# Substitutions in a minibinder against UPF0235 protein IPN45_01410

The target was UPF0235 protein IPN45_01410, from Actinomycetota.

Target sequence: MRVSVRVRPAASRTRVGGSYGDGDQRSLVVAVTARAVDGAATEAVLVAVADAFGVRRREVDLVSGATHRTKVLEVDIDPPRGAARLAALLAV

Starting minibinder: SLSFAQKLEIKLLEIGKKYLGKRSGEYEKIVKEMAKRIEENPGQADRYFLRAMNEIHRLLNKLVKQGLSKKKAEKLADAAFDAYGELR

Backbone model:
């Protein structure tokens, strides 16, 4: 499934939850400790999302936004389970 | 000394003036209400900040339709998220 994320850099700790944006186009907020939205921040985002969805790191891939605060990820997860988990994370 | 909410308010008001100029009034109301709520309940700061950012997002969409540069709107949002991270 495709997941749009909005990266919050320079956080005190890594967290996944909350939403930013309009309705159906809401991005899942991912806070990371990295101060820039570079390659190191991207890896931290992918790891955090894998943990939040309860999948392995290799089951999460970057689709776009390597150097952008908004990234699109592909999460290889059972669709009903992924949808339920995403809804819970967006509601935080 | 200034509280976290007071420092955040000051910084976000500066960002608003930088990118919105004379059109910052509605933005400033959102920021002031957010800062008030954070001051009253600092443990919920992330929630109040994200709520404010979503109100700001909707405002920026309206302003872009009225002629605000989409790039300026994006830079404002980026700066606001960065400011929160730096102060938190």
């Amino acid at each position: 499934m495709r997941v749009s994320v909005r990266v919050r850099p320079a956080a005190s700790r890594t967290r996944v939850g909350g939403s930013y944006g309009d309705g159906d186009q809401r991005s899942l907020v991912v806070a990371v400790t990295a101060r820039a939205v570079d390659g190191a921040a991207t890896e931290a985002v992918l790891v955090a999302v894998a943990d939040a969805f309860g999948v392995r790191r290799r089951e999460v891939d970057l689709v776009s936004g390597a150097t952008h605060r908004t990234k699109v990820l592909e999460v290889d997860i059972d669709p009903p389970r992924g949808a339920a988990r995403l809804a819970a994370l967006l509601a935080v | 000394s200034l509280s976290f909410a007071q420092k955040l308010e000051i910084k976000l008001l500066e960002i608003g003036k930088k990118y919105l100029g004379k059109r910052s009034g509605e933005y400033e109301k959102i920021v002031k209400e957010m800062a008030k709520r954070i001051e009253e309940n600092p443990g919920q700061a992330d929630r109040y900040f994200l709520r404010a950012m979503n109100e700001i997002h909707r405002l920026l969409n309206k302003l872009v339709k009225q002629g605000l540069s989409k790039k300026k709107a994006e830079k404002l949002a980026d700066a606001a998220f960065d400011a929160y991270g730096e102060l938190r």

All structures and binding effects described here came from computation, not from experiment.

## His46, Leu54 and Tyr86

The first binder mutant had histidine in place of Asp46, leucine in place of Asn54 and tyrosine in place of Glu86. Asp46 had formed salt bridges with target Arg8 and Arg15, and Glu86 with target Arg35. Asn54 had hydrogen-bonded to the target backbone at Ser19 and Gly21.

Introducing these substitutions sharply decreased predicted affinity. No reliable binding pose emerged, perhaps because so many polar contacts were given up together.

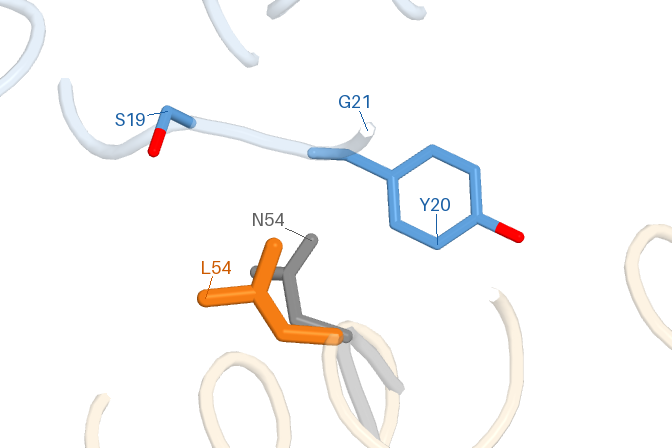
Leucine (orange) in place of Asn54 (gray), overlaid on the earlier pose, with target Ser19, Tyr20 and Gly21 (blue). Here and below, any dashes link polar atoms that lie close in one sampled model; some don't hold up in repeat predictions, and the text doesn't count them.

## Lys58, Leu78 and Tyr81

Next came lysine in place of Arg58, leucine in place of Asp78 and tyrosine in place of Phe81. Arg58 had grazed target Asp22. On helix 4, Asp78 had paired with target Arg6 and Arg69, while Phe81 lay against target Arg6, Arg8 and Tyr20.

I'd call this trio a heavy loser for predicted binding. The binder could not be placed with confidence. Leucine cannot form salt bridges, and tyrosine's hydroxyl may have fitted poorly.

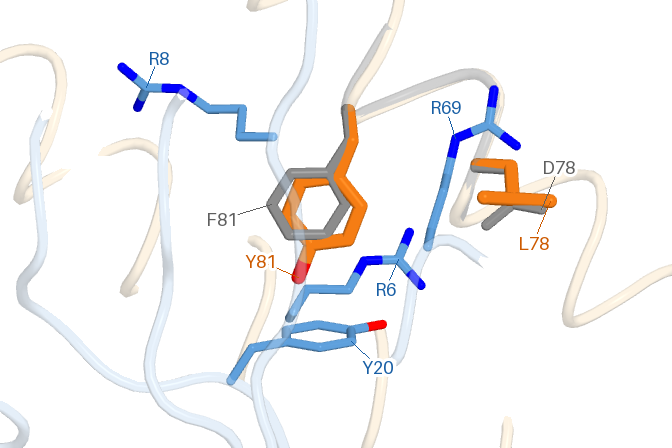
Tyrosine in place of Phe81 and leucine in place of Asp78, overlaid on the earlier pose, with target Arg6, Arg8, Tyr20 and Arg69.

## Trp86

This mutant put tryptophan in place of Glu86, the salt-bridge partner of target Arg35. The computed verdict: neutral, so the starting design remained the current lead.

Trp86 rested against the same arginine. Aromatic rings pack well with arginine, which may have offset the lost charge pair.

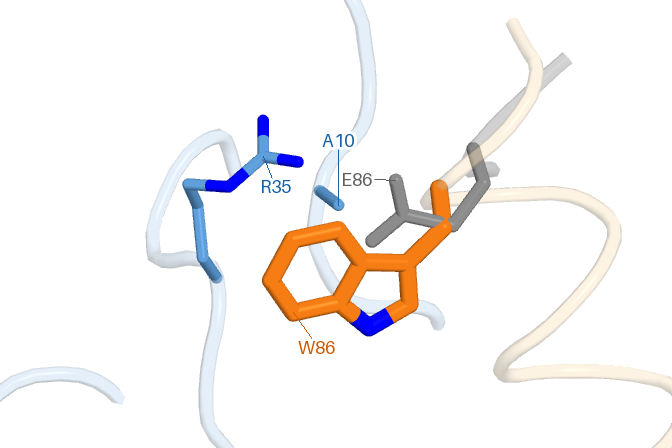
Tryptophan in place of Glu86, with target Ala10 and Arg35.

## Asn23, Asp74 and Glu77

Here the binder had asparagine in place of Arg23, aspartate in place of Glu74 and glutamate in place of Ala77. The first two had made no lasting target contact, and Ala77 had brushed target Arg6 and Tyr20.

Introducing the three decreased modelled affinity and left the pose uncertain. A charge beside the target's Tyr20 ring may have been unwelcome, though it was not tested alone.

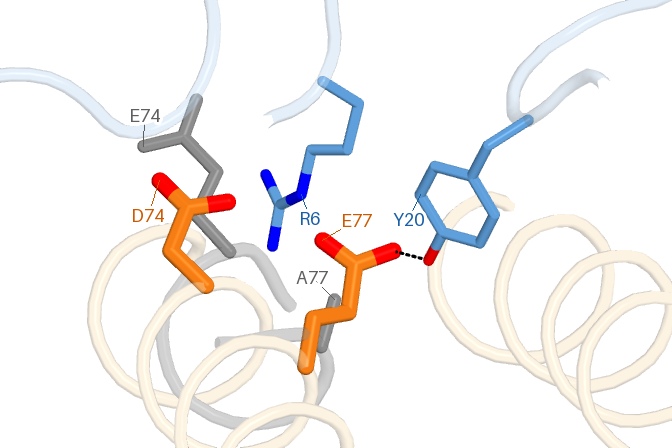
Glutamate in place of Ala77 and aspartate in place of Glu74, with target Arg6 and Tyr20.

## Glu46, Leu48 and Ser85

This mutant combined glutamate in place of Asp46, leucine in place of Tyr48 and serine in place of Gly85. Asp46 had bridged target Arg8 and Arg15, Tyr48 had no steady partner, and Gly85 had skimmed target Pro9 and Ala10.

I'd call the combination a winner for predicted binding, and it became the current lead. Glu46 kept both salt bridges, and Leu48 stayed out of the interface. Ser85 hydrogen-bonded to target Arg8 and nestled against Ala10, a plausible but unisolated source of the gain.

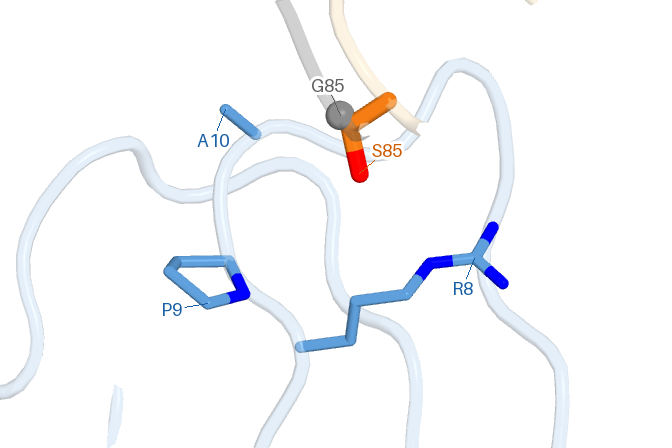
Serine in place of Gly85, with target Arg8, Pro9 and Ala10.

## Asp74, Val77 and Gly85

Aspartate in place of Glu74 came with valine in place of Ala77 and glycine in place of Ser85. Of the old residues, only Ser85 had firm contacts, with target Arg8 and Ala10. The predicted verdict: a loss.

Val77 packed against target Tyr20 and Asp74 found no partner, but Gly85 gave up the hydrogen bond. That loss, along with glycine's tendency to loosen helices, probably outweighed the new packing.

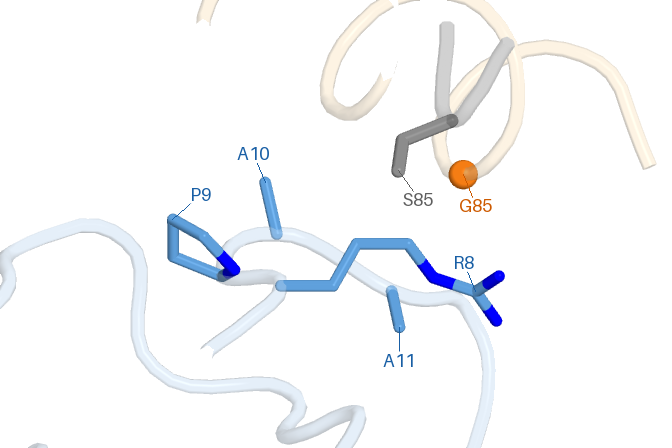
Glycine in place of Ser85, with target Arg8, Pro9, Ala10 and Ala11.

## Glu85

Glutamate in place of Ser85 changed the same neighbor of target Arg8 and Ala10. Introducing it decreased predicted affinity.

Glu85 formed salt bridges with target Arg8 and Arg15 and touched Ala11, but binder Arg88 now sat near target Arg15. That repulsion, or competition with binder Glu46 for the same arginines, may have cost more than the bridges returned.

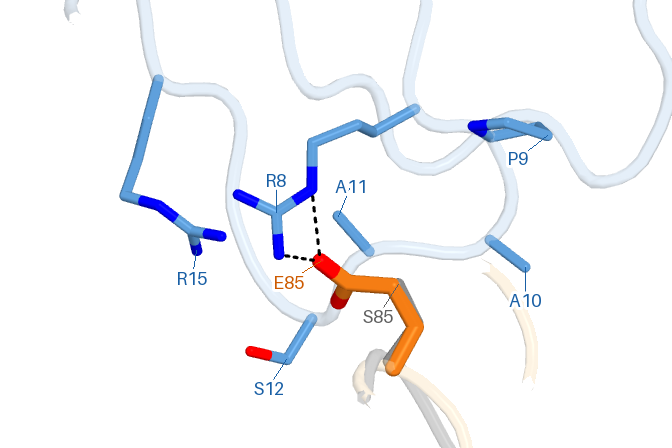
Glutamate in place of Ser85, with target Arg8, Ala10, Ala11 and Arg15.

## Gln54

Glutamine in place of Asn54 lengthened a helix 3 residue that had hydrogen-bonded to the backbone of target Ser19 and Gly21 and leaned on Tyr20.

I'd call this a severe loser for modelled binding. No dependable pose remained. Glutamine carries the same amide one carbon farther out, suggesting that those bonds needed asparagine's exact reach.

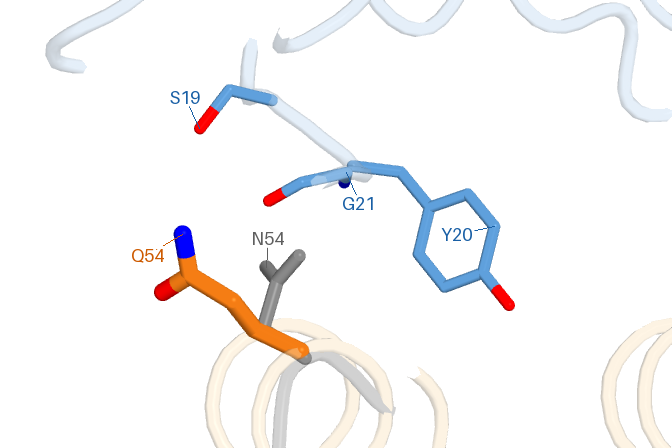
Glutamine in place of Asn54, overlaid on the earlier pose, with target Ser19, Tyr20 and Gly21.

## Ile53

The next substitution was isoleucine in place of Met53, which had rested on target Tyr20. The computed verdict: a large loss.

The complex had no convincing arrangement. Isoleucine branches near the backbone and probably could not follow the ring as flexible methionine did.

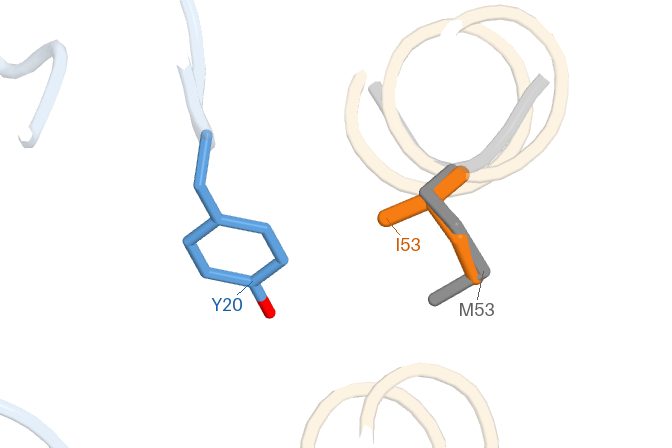
Isoleucine in place of Met53, with target Tyr20.

## Ser57

Serine in place of His57 shortened a side chain that had covered target Tyr20 and Gly21 and hydrogen-bonded to Asp22. Introducing it lowered the expected affinity.

Ser57 retained only the Tyr20 contact, apparently being too short to reach the adjoining target loop.

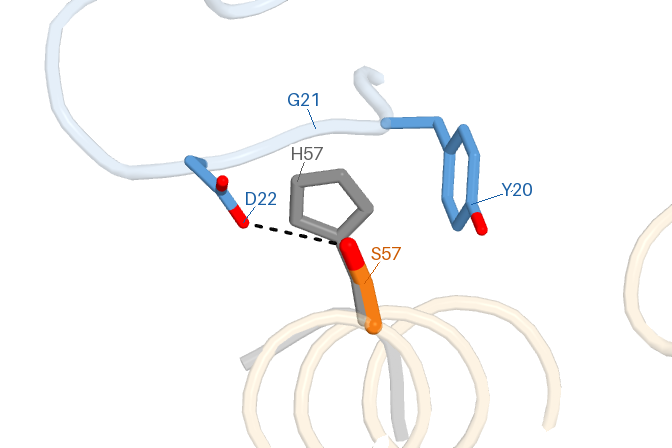
Serine in place of His57, with target Tyr20, Gly21 and Asp22.

## Ile51, Ser57 and Phe84

Serine in place of His57 returned alongside isoleucine in place of Arg51 and phenylalanine in place of Tyr84. Arg51 had no regular target contact, while Tyr84 had lain against target Arg8.

I'd call this set a loser for predicted binding. Phe84 preserved the Arg8 packing and Ile51 added no contact, so the likeliest cause was again Ser57's separation from target Gly21 and Asp22.

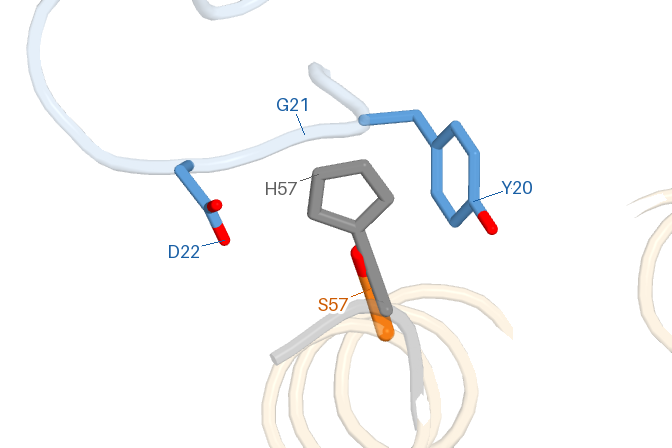
Serine in place of His57 in the triple mutant, with target Tyr20, Gly21 and Asp22.

## Val77 and Tyr82

This mutant had valine in place of Ala77 and tyrosine in place of Asp82. Ala77 had scarcely reached target Arg6 and Tyr20, and Asp82 had formed a salt bridge with target Arg69. The predicted verdict: a large gain, and both joined the current lead.

Val77 met target Tyr20, while Tyr82 spread across target Pro9, Ala10 and Arg35, hydrogen-bonding to the last. Elsewhere, binder Glu46 and Leu50 gained packing with target Arg15 and Gly18, respectively, and binder Glu86 paired with target Arg35. The broader fit seemingly outweighed the lost bridge, though neither substitution was tried alone.

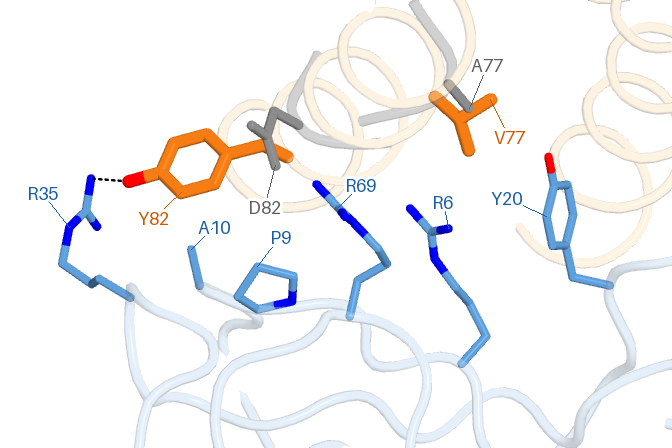
Tyrosine in place of Asp82 and valine in place of Ala77, with target Pro9, Ala10, Tyr20, Arg35 and Arg69.

## Glu88

Glutamate in place of Arg88 reversed the charge of the binder's terminal side chain, which had no stable target contact. Introducing it greatly increased predicted affinity, and this mutant became the current lead.

Glu88 formed a salt bridge with target Arg8 and settled against Ser12, hydrogen-bonding to its side chain and backbone. An acid likely suited this arginine-rich patch far better than another positive charge.

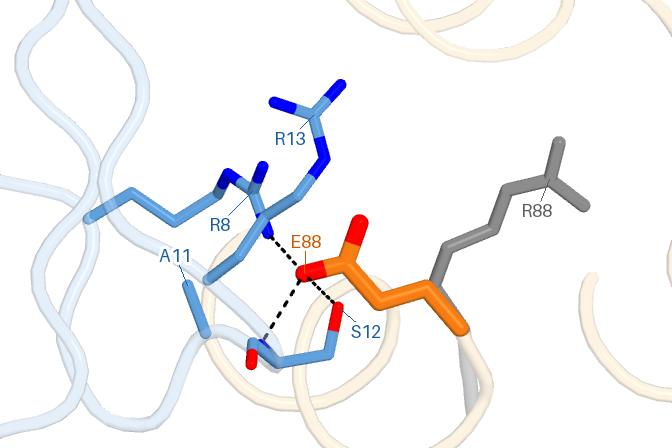
Glutamate in place of Arg88, with target Arg8, Ala11, Ser12 and Arg13.

## His47 and Tyr81

Histidine in place of Arg47 accompanied tyrosine in place of Phe81. Arg47 had only grazed target Val92, whereas Phe81 had sat among target Arg6, Arg8 and Tyr20.

I'd call the pair a major loser for computed binding. Neither Tyr81 mutant gave a trustworthy pose, hinting that the site had no room for a hydroxyl, although both carried other substitutions.

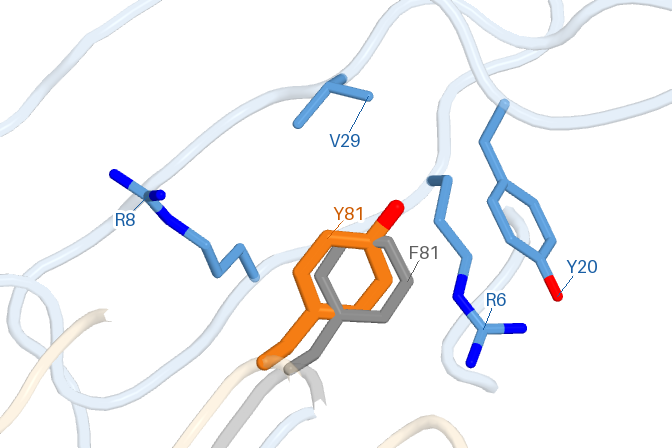
Tyrosine in place of Phe81, with target Arg6, Arg8, Tyr20 and Val29.

## Arg61 and Leu77

Next were arginine in place of Asn61, which had hydrogen-bonded to target Asp22, and leucine in place of Val77, which had packed against target Tyr20. The modelled verdict: a large loss.

Arg61 made a salt bridge with target Asp22, but binder His57 lost its hydrogen bond there, and Leu77 only brushed target Arg6 and Tyr20. The longer side chains may have disturbed a close fit.

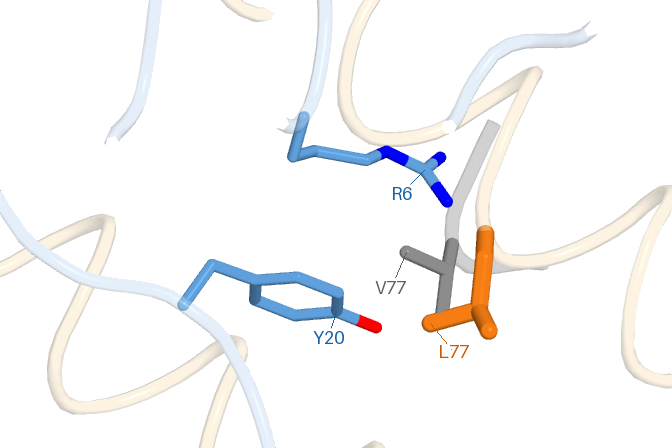
Leucine in place of Val77, with target Arg6 and Tyr20.

## Lys50, Met78 and Asp88

This mutant had lysine in place of Leu50, methionine in place of Asp78 and aspartate in place of Glu88. On the target, Leu50 had contacted Gly18 and Val29, Asp78 had bridged Arg6 and Arg69, and Glu88 had held Arg8 and Ser12.

Introducing these cut predicted affinity steeply, leaving no clear pose. A charge at a nonpolar contact, lost salt bridges and a shorter terminal acid could each have contributed.

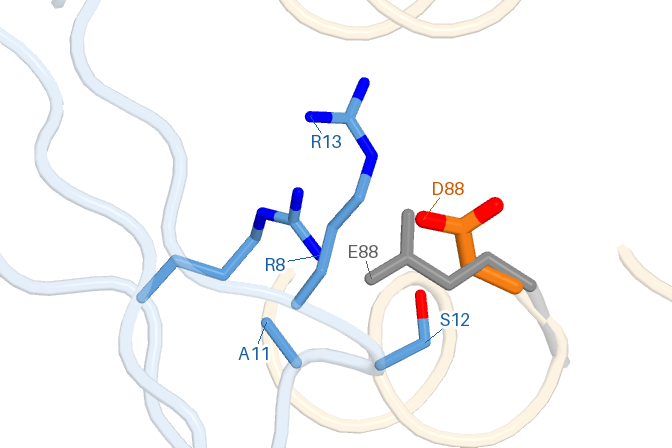
Aspartate in place of Glu88, overlaid on the earlier pose, with target Arg8, Ala11, Ser12 and Arg13.

## The resulting design

The best design, predicted to bind far better than the start, carried Glu46, Leu48, Val77, Tyr82, Ser85 and Glu88.

Final sequence: SLSFAQKLEIKLLEIGKKYLGKRSGEYEKIVKEMAKRIEENPGQAERLFLRAMNEIHRLLNKLVKQGLSKKKAEKLVDAAFYAYSELE

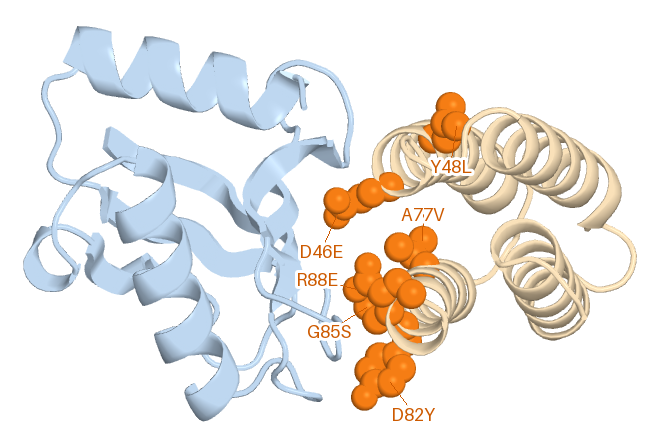
The final complex, with the target pale blue, the binder pale orange and the substituted side chains as orange spheres.

The predictions favored well-placed binder acids facing the target's arginines: Glu46 for Arg8 and Arg15, Asp78 for Arg6 and Arg69, and Glu88 for Arg8 and nearby Ser12. Beside target Pro9 and Ala10, they preferred designs with tyrosine at binder position 82 and a small, hydrogen-bonding serine at 85.

Around target Tyr20, they favored close packing by binder Met53, Val77 and Phe81, with binder Leu50 covering target Val29. Binder Asn54, His57 and Asn61 supplied hydrogen bonds along the target stretch from Ser19 to Asp22.

In the binder, the predictions disfavored isoleucine at 53, glutamine at 54, serine at 57 and glutamate at 85. Less certainly, because the evidence came from combined substitutions, they argued against tyrosine at 81, glycine at 85, anything larger than valine at 77 and removing the acid at 78.